A phenylalanine on a strand of the ATP synthase epsilon chain marks the site for this nanobody, with nonpolar side chains nearby and charged residues around them. All binding effects described here, like the structures behind them, are computed rather than measured.

Target sequence: MAELNVEIVSEERSIWSGAASAVSARTVNGEIGILPGHTPMLAVLGDGEVVVRTTDGGTVTAQAHGGFFSVDHDRVVIAATSARLGDAAAA

Starting nanobody: QVQLQESGGGLVQPGGSLRLSCAASGYTSGFVQANWVRQAPGEGREWVSGIVAGSGGKYYADSVKGRFTIARDNVKNTLYLLMDSLKSDDTAVYYCARLNRNLPPSPLLLYWGQGTQVTVSS

Folding the sequences together gives this model.
């Protein structure tokens, strides 16, 4: 119930998807954190990492450049022209 | 695959109006979300407006609220941005970006158009 549904996508493929308790990202206007229940928004991604705290207690980090993210009714979409997963050794 | 083609840009005076179009072709039945994003010379990309398929919600950056209107024609698969009361700060290349679920195995992908130039100057 209190979770986000996250999709990280690029022009070529889906990079990662899953359930999360929180997402943080850097936008061109600063860093933002998204929790379940967040009001709808869209923003342009800036330079930096996207960090997803998964509902099973893990963390997913993605490097994304160029693009945007959105949240609407607990669906988070992070869409970048280039993106790759970071090191997910704990997963 | 989805191809996007923007049109409708041009040179206008302050206070003027333009309508931008973004025609989508290819596998268009998988529409999820579309956005207008702009980039001024020497600056990063700035999100302008977006529309989502599910809720049908329309969203605007604070800098354009009350002046710009996003709309989508589902039959023609064309996204519009109606720009009124244009200001010099609106000068930029405007890109349309679309999230679309394609035929398996490629469920959701991001597509960009090539951009259309909008110039607001006297």
């Amino acid at each position: 119930m209190a979770e986000l549904n996250v999709e990280i996508v690029s022009e070529e493929r889906s990079i990662w998807s899953g359930a999360a308790s929180a997402v943080s990202a850097r936008t061109v206007n600063g860093e933002i954190g998204i929790l379940p229940g967040h009001t709808p928004m869209l923003a342009v991604l800036g330079d930096g990492e996207v960090v997803v705290r998964t509902t099973d207690g893990g963390t997913v980090t993605a490097q994304a450049h160029g693009g945007f993210f959105s949240v609407d009714h607990d669906r988070v979409v992070i869409a970048a022209t280039s993106a790759r997963l970071g090191d997910a050794a704990a997963a | 695959q989805v191809q996007l083609q923007e049109s409708g840009g041009g040179l206008v005076q302050p206070g003027g109006s333009l309508r931008l179009s973004c025609a989508a072709s290819g596998y268009t039945s998988g529409f999820v979300q579309a956005n207008w994003v702009r980039q001024a010379p020497g600056e990063g990309r700035e999100w302008v407006s977006g529309i989502v398929a599910g809720s049908g919600g329309k969203y605007y950056a604070d800098s354009v609220k009350g002046r710009f209107t996003i709309a989508r024609d589902n039959v023609k698969n064309t996204l519009y941005l109606l720009m009124d009361s244009l200001k010099s700060d609106d000068t930029a290349v405007y890109y349309c970006a679309r999230l679309n679920r394609n035929l398996p195995p490629s469920p959701l992908l991001l597509y960009w158009g090539q951009g259309t130039q909008v110039t607001v100057s006297s």

Numbering runs sequentially along each chain, not by an antibody scheme. Swaps are always in the binder, and each variant is compared with the parent, the best design so far.

## Positions 33, 99 and 108

What do Gln33Leu in CDR1 and Leu99Trp and Leu108Tyr in CDR3 do together? They are predicted to be very damaging. The parent's Gln33 hydrogen-bonds to target Ser70, while the two leucines cover target Glu7, Val9, Val77 and Ala79. The variant has no reliable placement, so crowding is only a possible explanation.

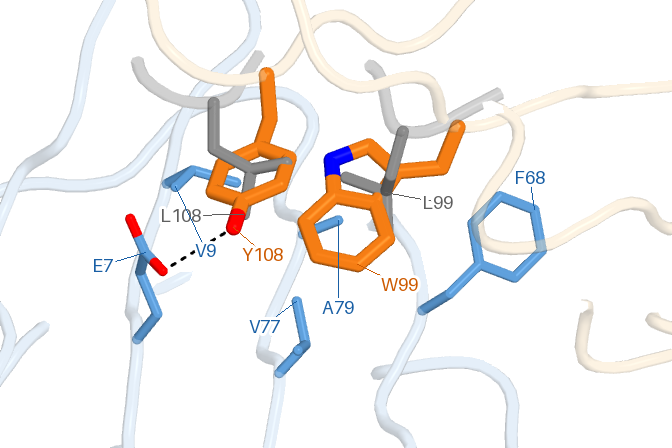
Leu99Trp and Leu108Tyr near target Val9, Val77 and Ala79, with old side chains gray, new ones orange and target residues blue. Throughout, dashed lines are the polar contacts of just the one model drawn; the text goes by what most predictions agree on, which may be fewer bonds.

## Positions 52 and 54

How do Val52Leu and Gly54Glu fare in CDR2? The pair comes out far ahead in the prediction, and this variant becomes the parent. Val52 only grazes target Asp72, whereas the longer leucine rests against it and target Leu42. Glu54 meets target His73 and makes a backbone hydrogen bond to Asp72, despite their shared negative charge.

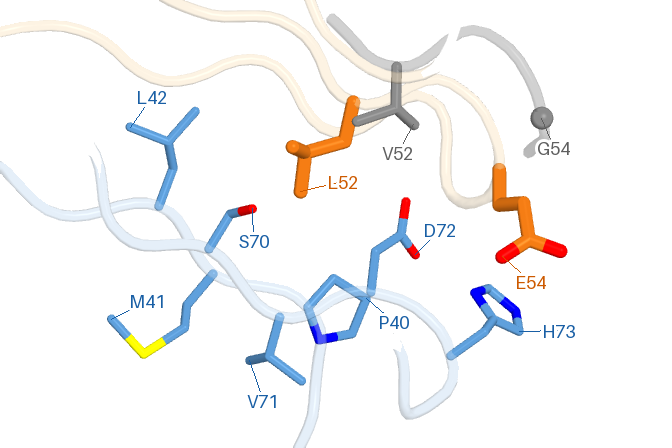
Val52Leu and Gly54Glu beside target Leu42, Asp72 and His73.

## Positions 54 and 55

What about Glu54Asn with Ser55Val in the same loop? This variant falls far behind in the prediction. Asn54 scarcely reaches target Asp72, and Val55 gives up serine's hydrogen bonds to it and contact with target Pro40. Losing this polar anchor probably explains the drop.

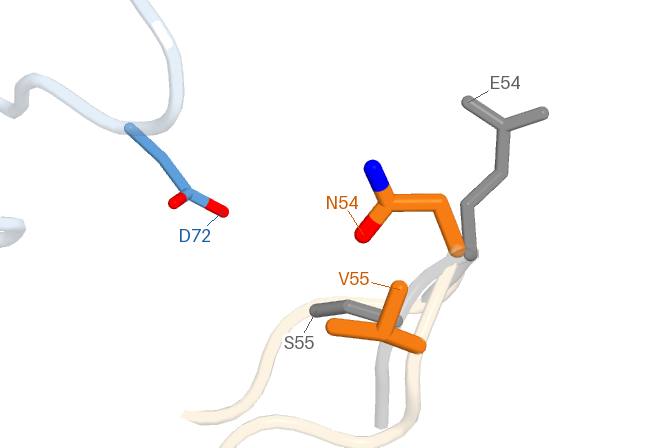
Glu54Asn and Ser55Val near target Asp72, with the parent overlaid on the new pose.

## Positions 54 and 106

Do Glu54Gly in CDR2 and Ser106Gly in CDR3 matter? They are predicted to be tolerated, and the parent stays. Gly54 keeps the backbone bond to target Asp72, and position 106 has no lasting contact either way. The glutamate side chain seems dispensable, pointing to Leu52 for the earlier gain.

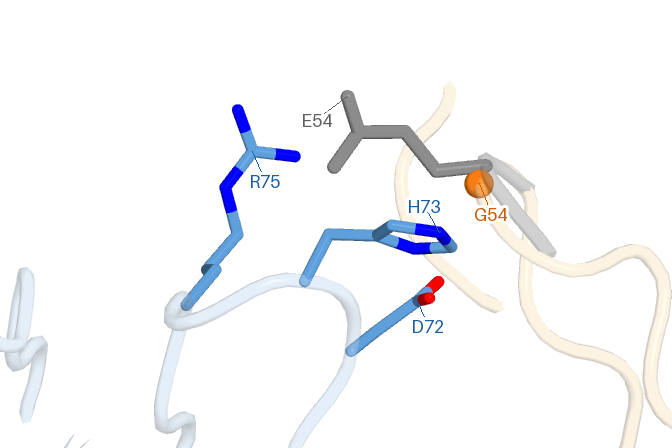
Glu54Gly beside target Asp72, His73 and Arg75.

## Positions 101 and 110

What follows from Arg101Gly and Leu110Phe in CDR3? The variant comes out behind in the prediction. Phe110 extends leucine's contact with target Glu11 to target Ser10, Phe68 and Ala79, but glycine forfeits the salt bridge to target Glu7. Either swap could be responsible.

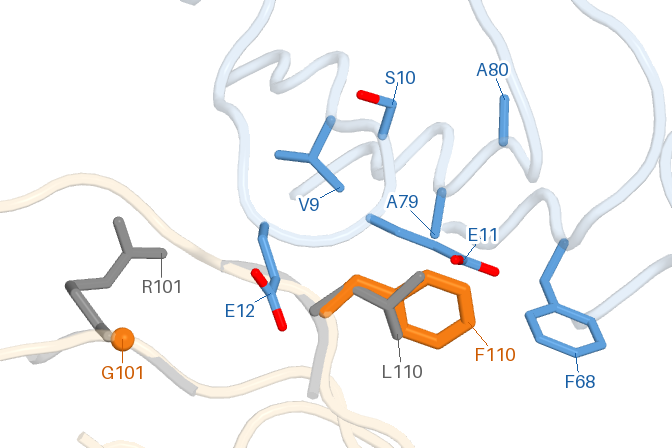
Leu110Phe and Arg101Gly with target Ser10, Glu11, Phe68 and Ala79.

## Position 33

How does Gln33Ala fare alone in CDR1? It is predicted to be very damaging. Alanine loses both the hydrogen bond to target Ser70 and the packing against target Leu42, suggesting a need for reach and polarity.

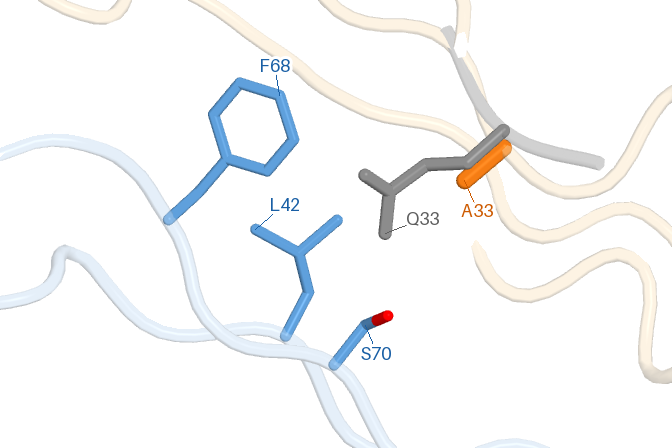
Gln33Ala near target Leu42, Phe68 and Ser70.

## Positions 35 and 108

What happens with Asn35Gln in CDR1 and Leu108Phe in CDR3? The prediction puts them far behind. Gln35 still meets target Phe68, but Phe108 loses leucine's contacts with target Val9 and Val77, and binder Arg101 loses its salt bridge. The flat ring may fit this patch poorly.

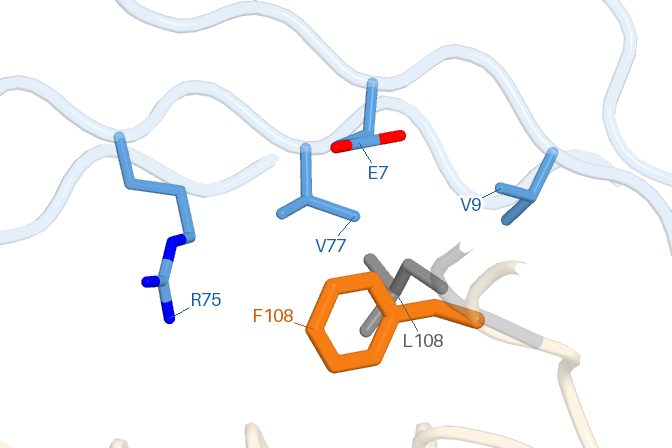
Leu108Phe beside target Glu7, Val9 and Val77.

## Position 33 again

Does Gln33Arg in CDR1 make a difference? It comes out about level in the prediction and is not kept. Arginine preserves the hydrogen bond to target Ser70 and reaches target Val77 and the backbone of target Arg75. A long hydrogen-bonding side chain seems to suffice, charged or not.

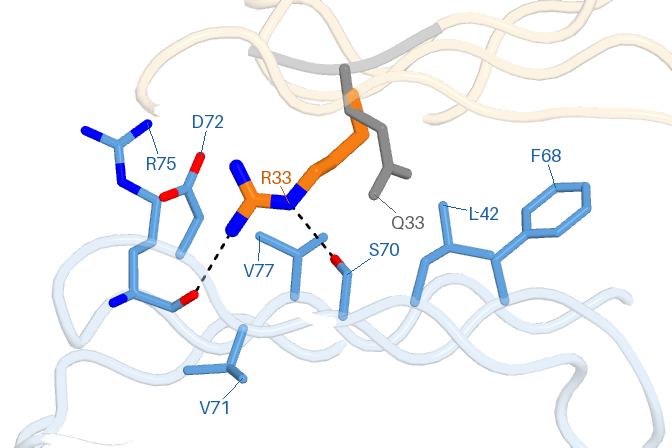
Gln33Arg near target Ser70, Arg75 and Val77.

## Positions 59, 99 and 110

How does Tyr59His in CDR2 combine with Leu99Ile and Leu110Ile in CDR3? The trio is predicted to be very damaging. The shorter His59 lacks tyrosine's hydrogen bond to the target Pro40 backbone. Ile99 loses target Ala79, while Ile110 gains target Val9 and Ser10. No single swap can be blamed.

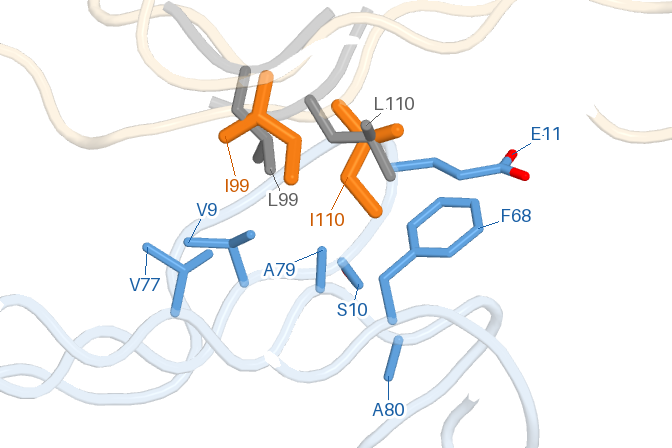
Leu110Ile and Leu99Ile with target Val9, Ser10, Val77 and Ala79.

## Position 52

What does Leu52Asn do in CDR2? It lands far behind in the prediction. Asparagine is similar in size but polar, and loses target Leu42. Backbone bonds from binder Glu54 and Ser55 to target Asp72 also vanish, suggesting that leucine helps seat the loop.

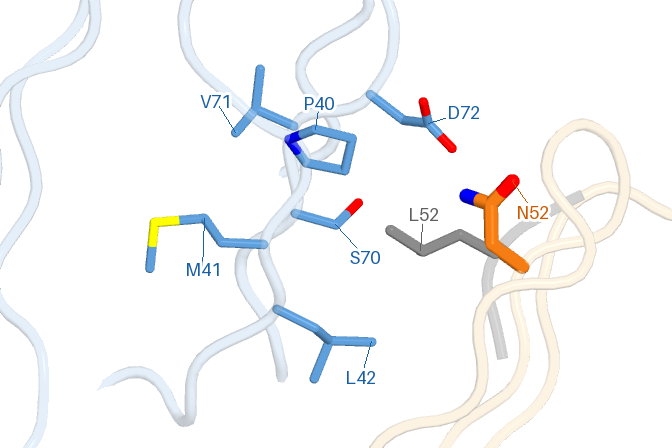
Leu52Asn beside target Pro40, Leu42 and Asp72.

## Positions 59 and 101

Where do Tyr59Arg in CDR2 and Arg101Lys in CDR3 lead? Together they are predicted to be damaging. Arg59 keeps the bond to target Pro40, but not the ring's packing against target Met41 and Leu42. Lys101 loses the salt bridge to target Glu7 while remaining near the target's like-charged Arg75.

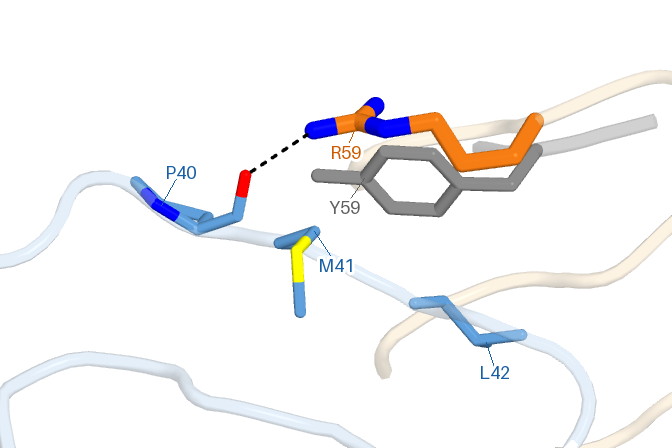
Tyr59Arg near target Pro40, Met41 and Leu42.

## Position 52 again

How does Leu52Met, a nonpolar swap in CDR2, compare? It comes out far behind in the prediction. Methionine keeps target Leu42 but trades target Asp72 for Ser70, and binder Val37 and Ala97 lose target Phe68. Shape appears to matter alongside hydrophobicity.

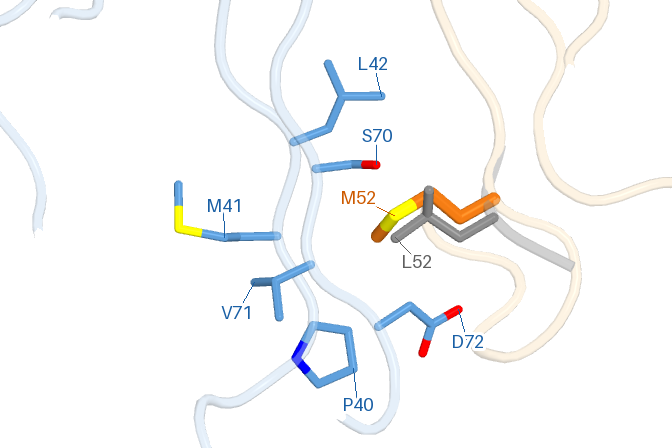
Leu52Met beside target Leu42, Ser70 and Asp72.

## Positions 35, 52 and 101

What of Asn35Ser, Leu52Phe and Arg101Lys, one in each CDR? These swaps are predicted to be very damaging. The parent's residues engage target Phe68, Leu42, Asp72 and Glu7, but the variant cannot be placed with confidence, leaving the cause unresolved.

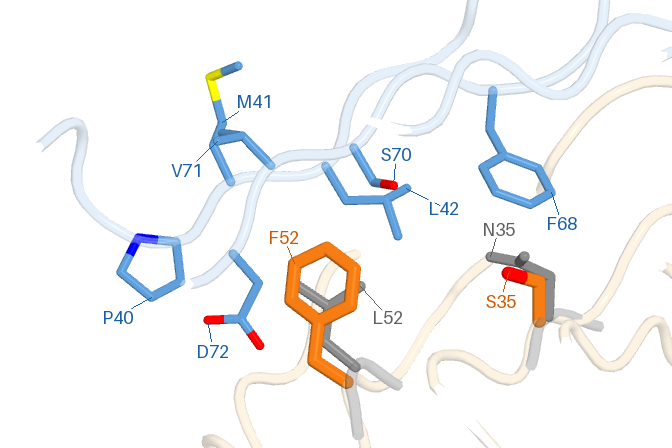
Leu52Phe and Asn35Ser with target Leu42, Phe68 and Asp72.

## Position 99

What does Leu99Val change in CDR3? It is predicted to be advantageous and is carried forward. The smaller valine only brushes target Val77 and Ala79, but binder Leu110 gains a backbone hydrogen bond with target Ser10 and packing against target Phe68 and Ala79. Less bulk may let the loop settle.

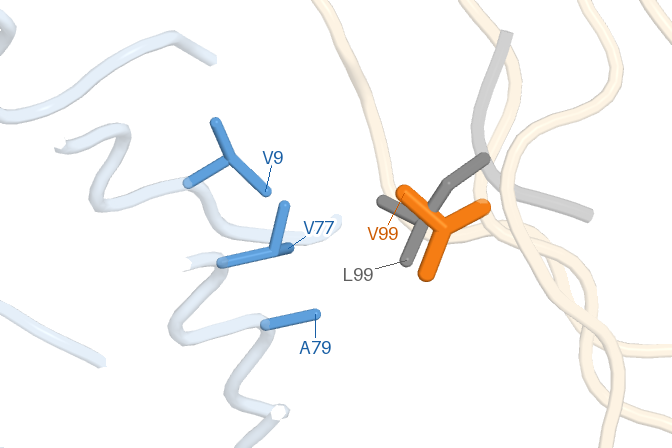
Leu99Val near target Val9, Val77 and Ala79.

## Positions 109 and 110

How do Leu109Tyr and Leu110Ala fare in CDR3? In the prediction they fall far behind. Tyr109 adds target Glu11 and Glu12 to its contact with target Arg13, but Ala110 keeps only target Phe68, and binder Trp112 loses Glu11. Alanine is probably too small to fill leucine's place.

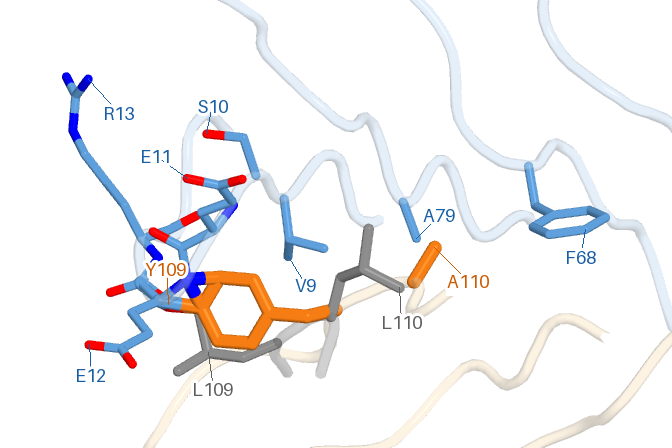
Leu110Ala and Leu109Tyr with target Glu11, Glu12, Arg13 and Phe68.

## Position 105

Does Pro105Leu in CDR3 have an effect? It is predicted to be tolerated, leaving the parent in place. Neither residue holds a contact with the target, which fits the unchanged result.

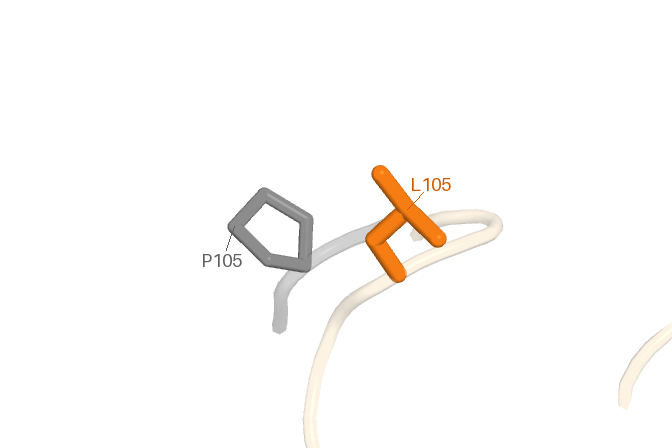
Pro105Leu, with no target residue close enough to draw.

## Positions 31, 102 and 105

What if Phe31Leu in CDR1 joins Asn102Asp and Pro105Leu in CDR3? The variant comes out ahead in the prediction, and all three swaps are kept. None of these positions steadily touches the target before or after. Elsewhere, binder Val32, Val99 and Leu109 gain contacts with target Val77, Ala79 and Glu12, respectively. The effect seems indirect, and the contacts do not reveal its source.

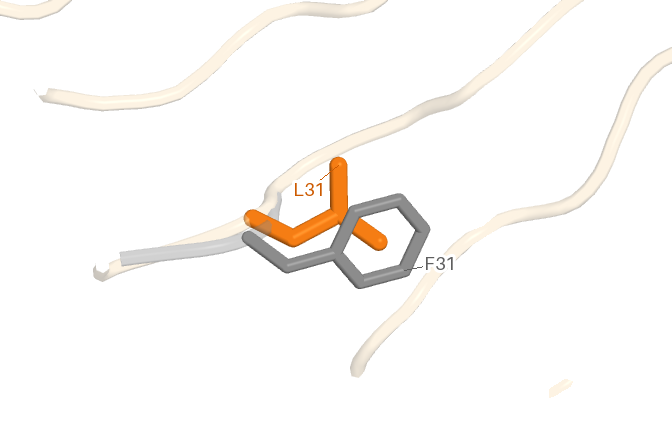
Phe31Leu, with no target residue near enough to show.

## Positions 54 and 97

What comes of Glu54Pro in CDR2 with Ala97Ile in CDR3? The combination is predicted to be very damaging. Proline, which has no backbone NH, loses the hydrogen bond to target Asp72. Ile97 meets target Phe68 as alanine does, but binder Val99 loses target Ala79, so added bulk may also contribute.

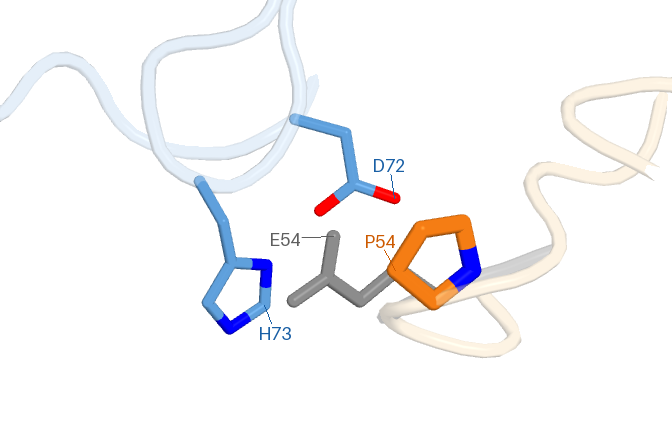
Glu54Pro beside target Asp72 and His73.

## What this target wants

The best design carries Phe31Leu, Val52Leu, Gly54Glu, Leu99Val, Asn102Asp and Pro105Leu. It comes out far ahead of the start in the prediction, with a confidently modelled interface.

Final sequence: QVQLQESGGGLVQPGGSLRLSCAASGYTSGLVQANWVRQAPGEGREWVSGILAESGGKYYADSVKGRFTIARDNVKNTLYLLMDSLKSDDTAVYYCARVNRDLPLSPLLLYWGQGTQVTVSS

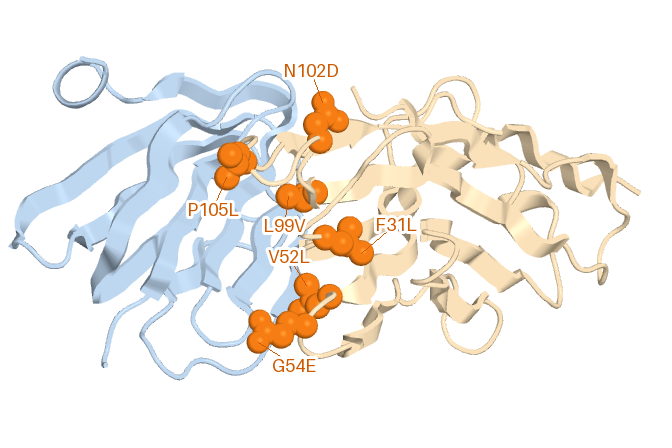
The final complex, with the target pale blue, the binder pale orange and side chains changed from the start as orange spheres.

The predictions favor surrounding target Phe68 with binder Asn35, Val37, Trp47, Ala97, Leu110 and Trp112, a largely nonpolar set. Leu110 also pairs its backbone with target Ser10, and a compact valine is preferred at binder position 99.

In CDR2, they favor leucine at 52 against target Leu42, hydrogen bonds from the backbone at 54 and from Ser55 to target Asp72, and a tyrosine at 59 that both packs and hydrogen-bonds. Binder position 33 suits a long polar side chain, glutamine or arginine, that reaches target Ser70.

The clearest choices to avoid are alanine at binder position 33 and asparagine or methionine at 52. Proline at 54, alanine at 110 and aromatic rings at 52, 99 or 108 are also suspect, though tested only alongside other swaps. The same caution applies to replacing binder Arg101, whose salt bridge is absent from the final model.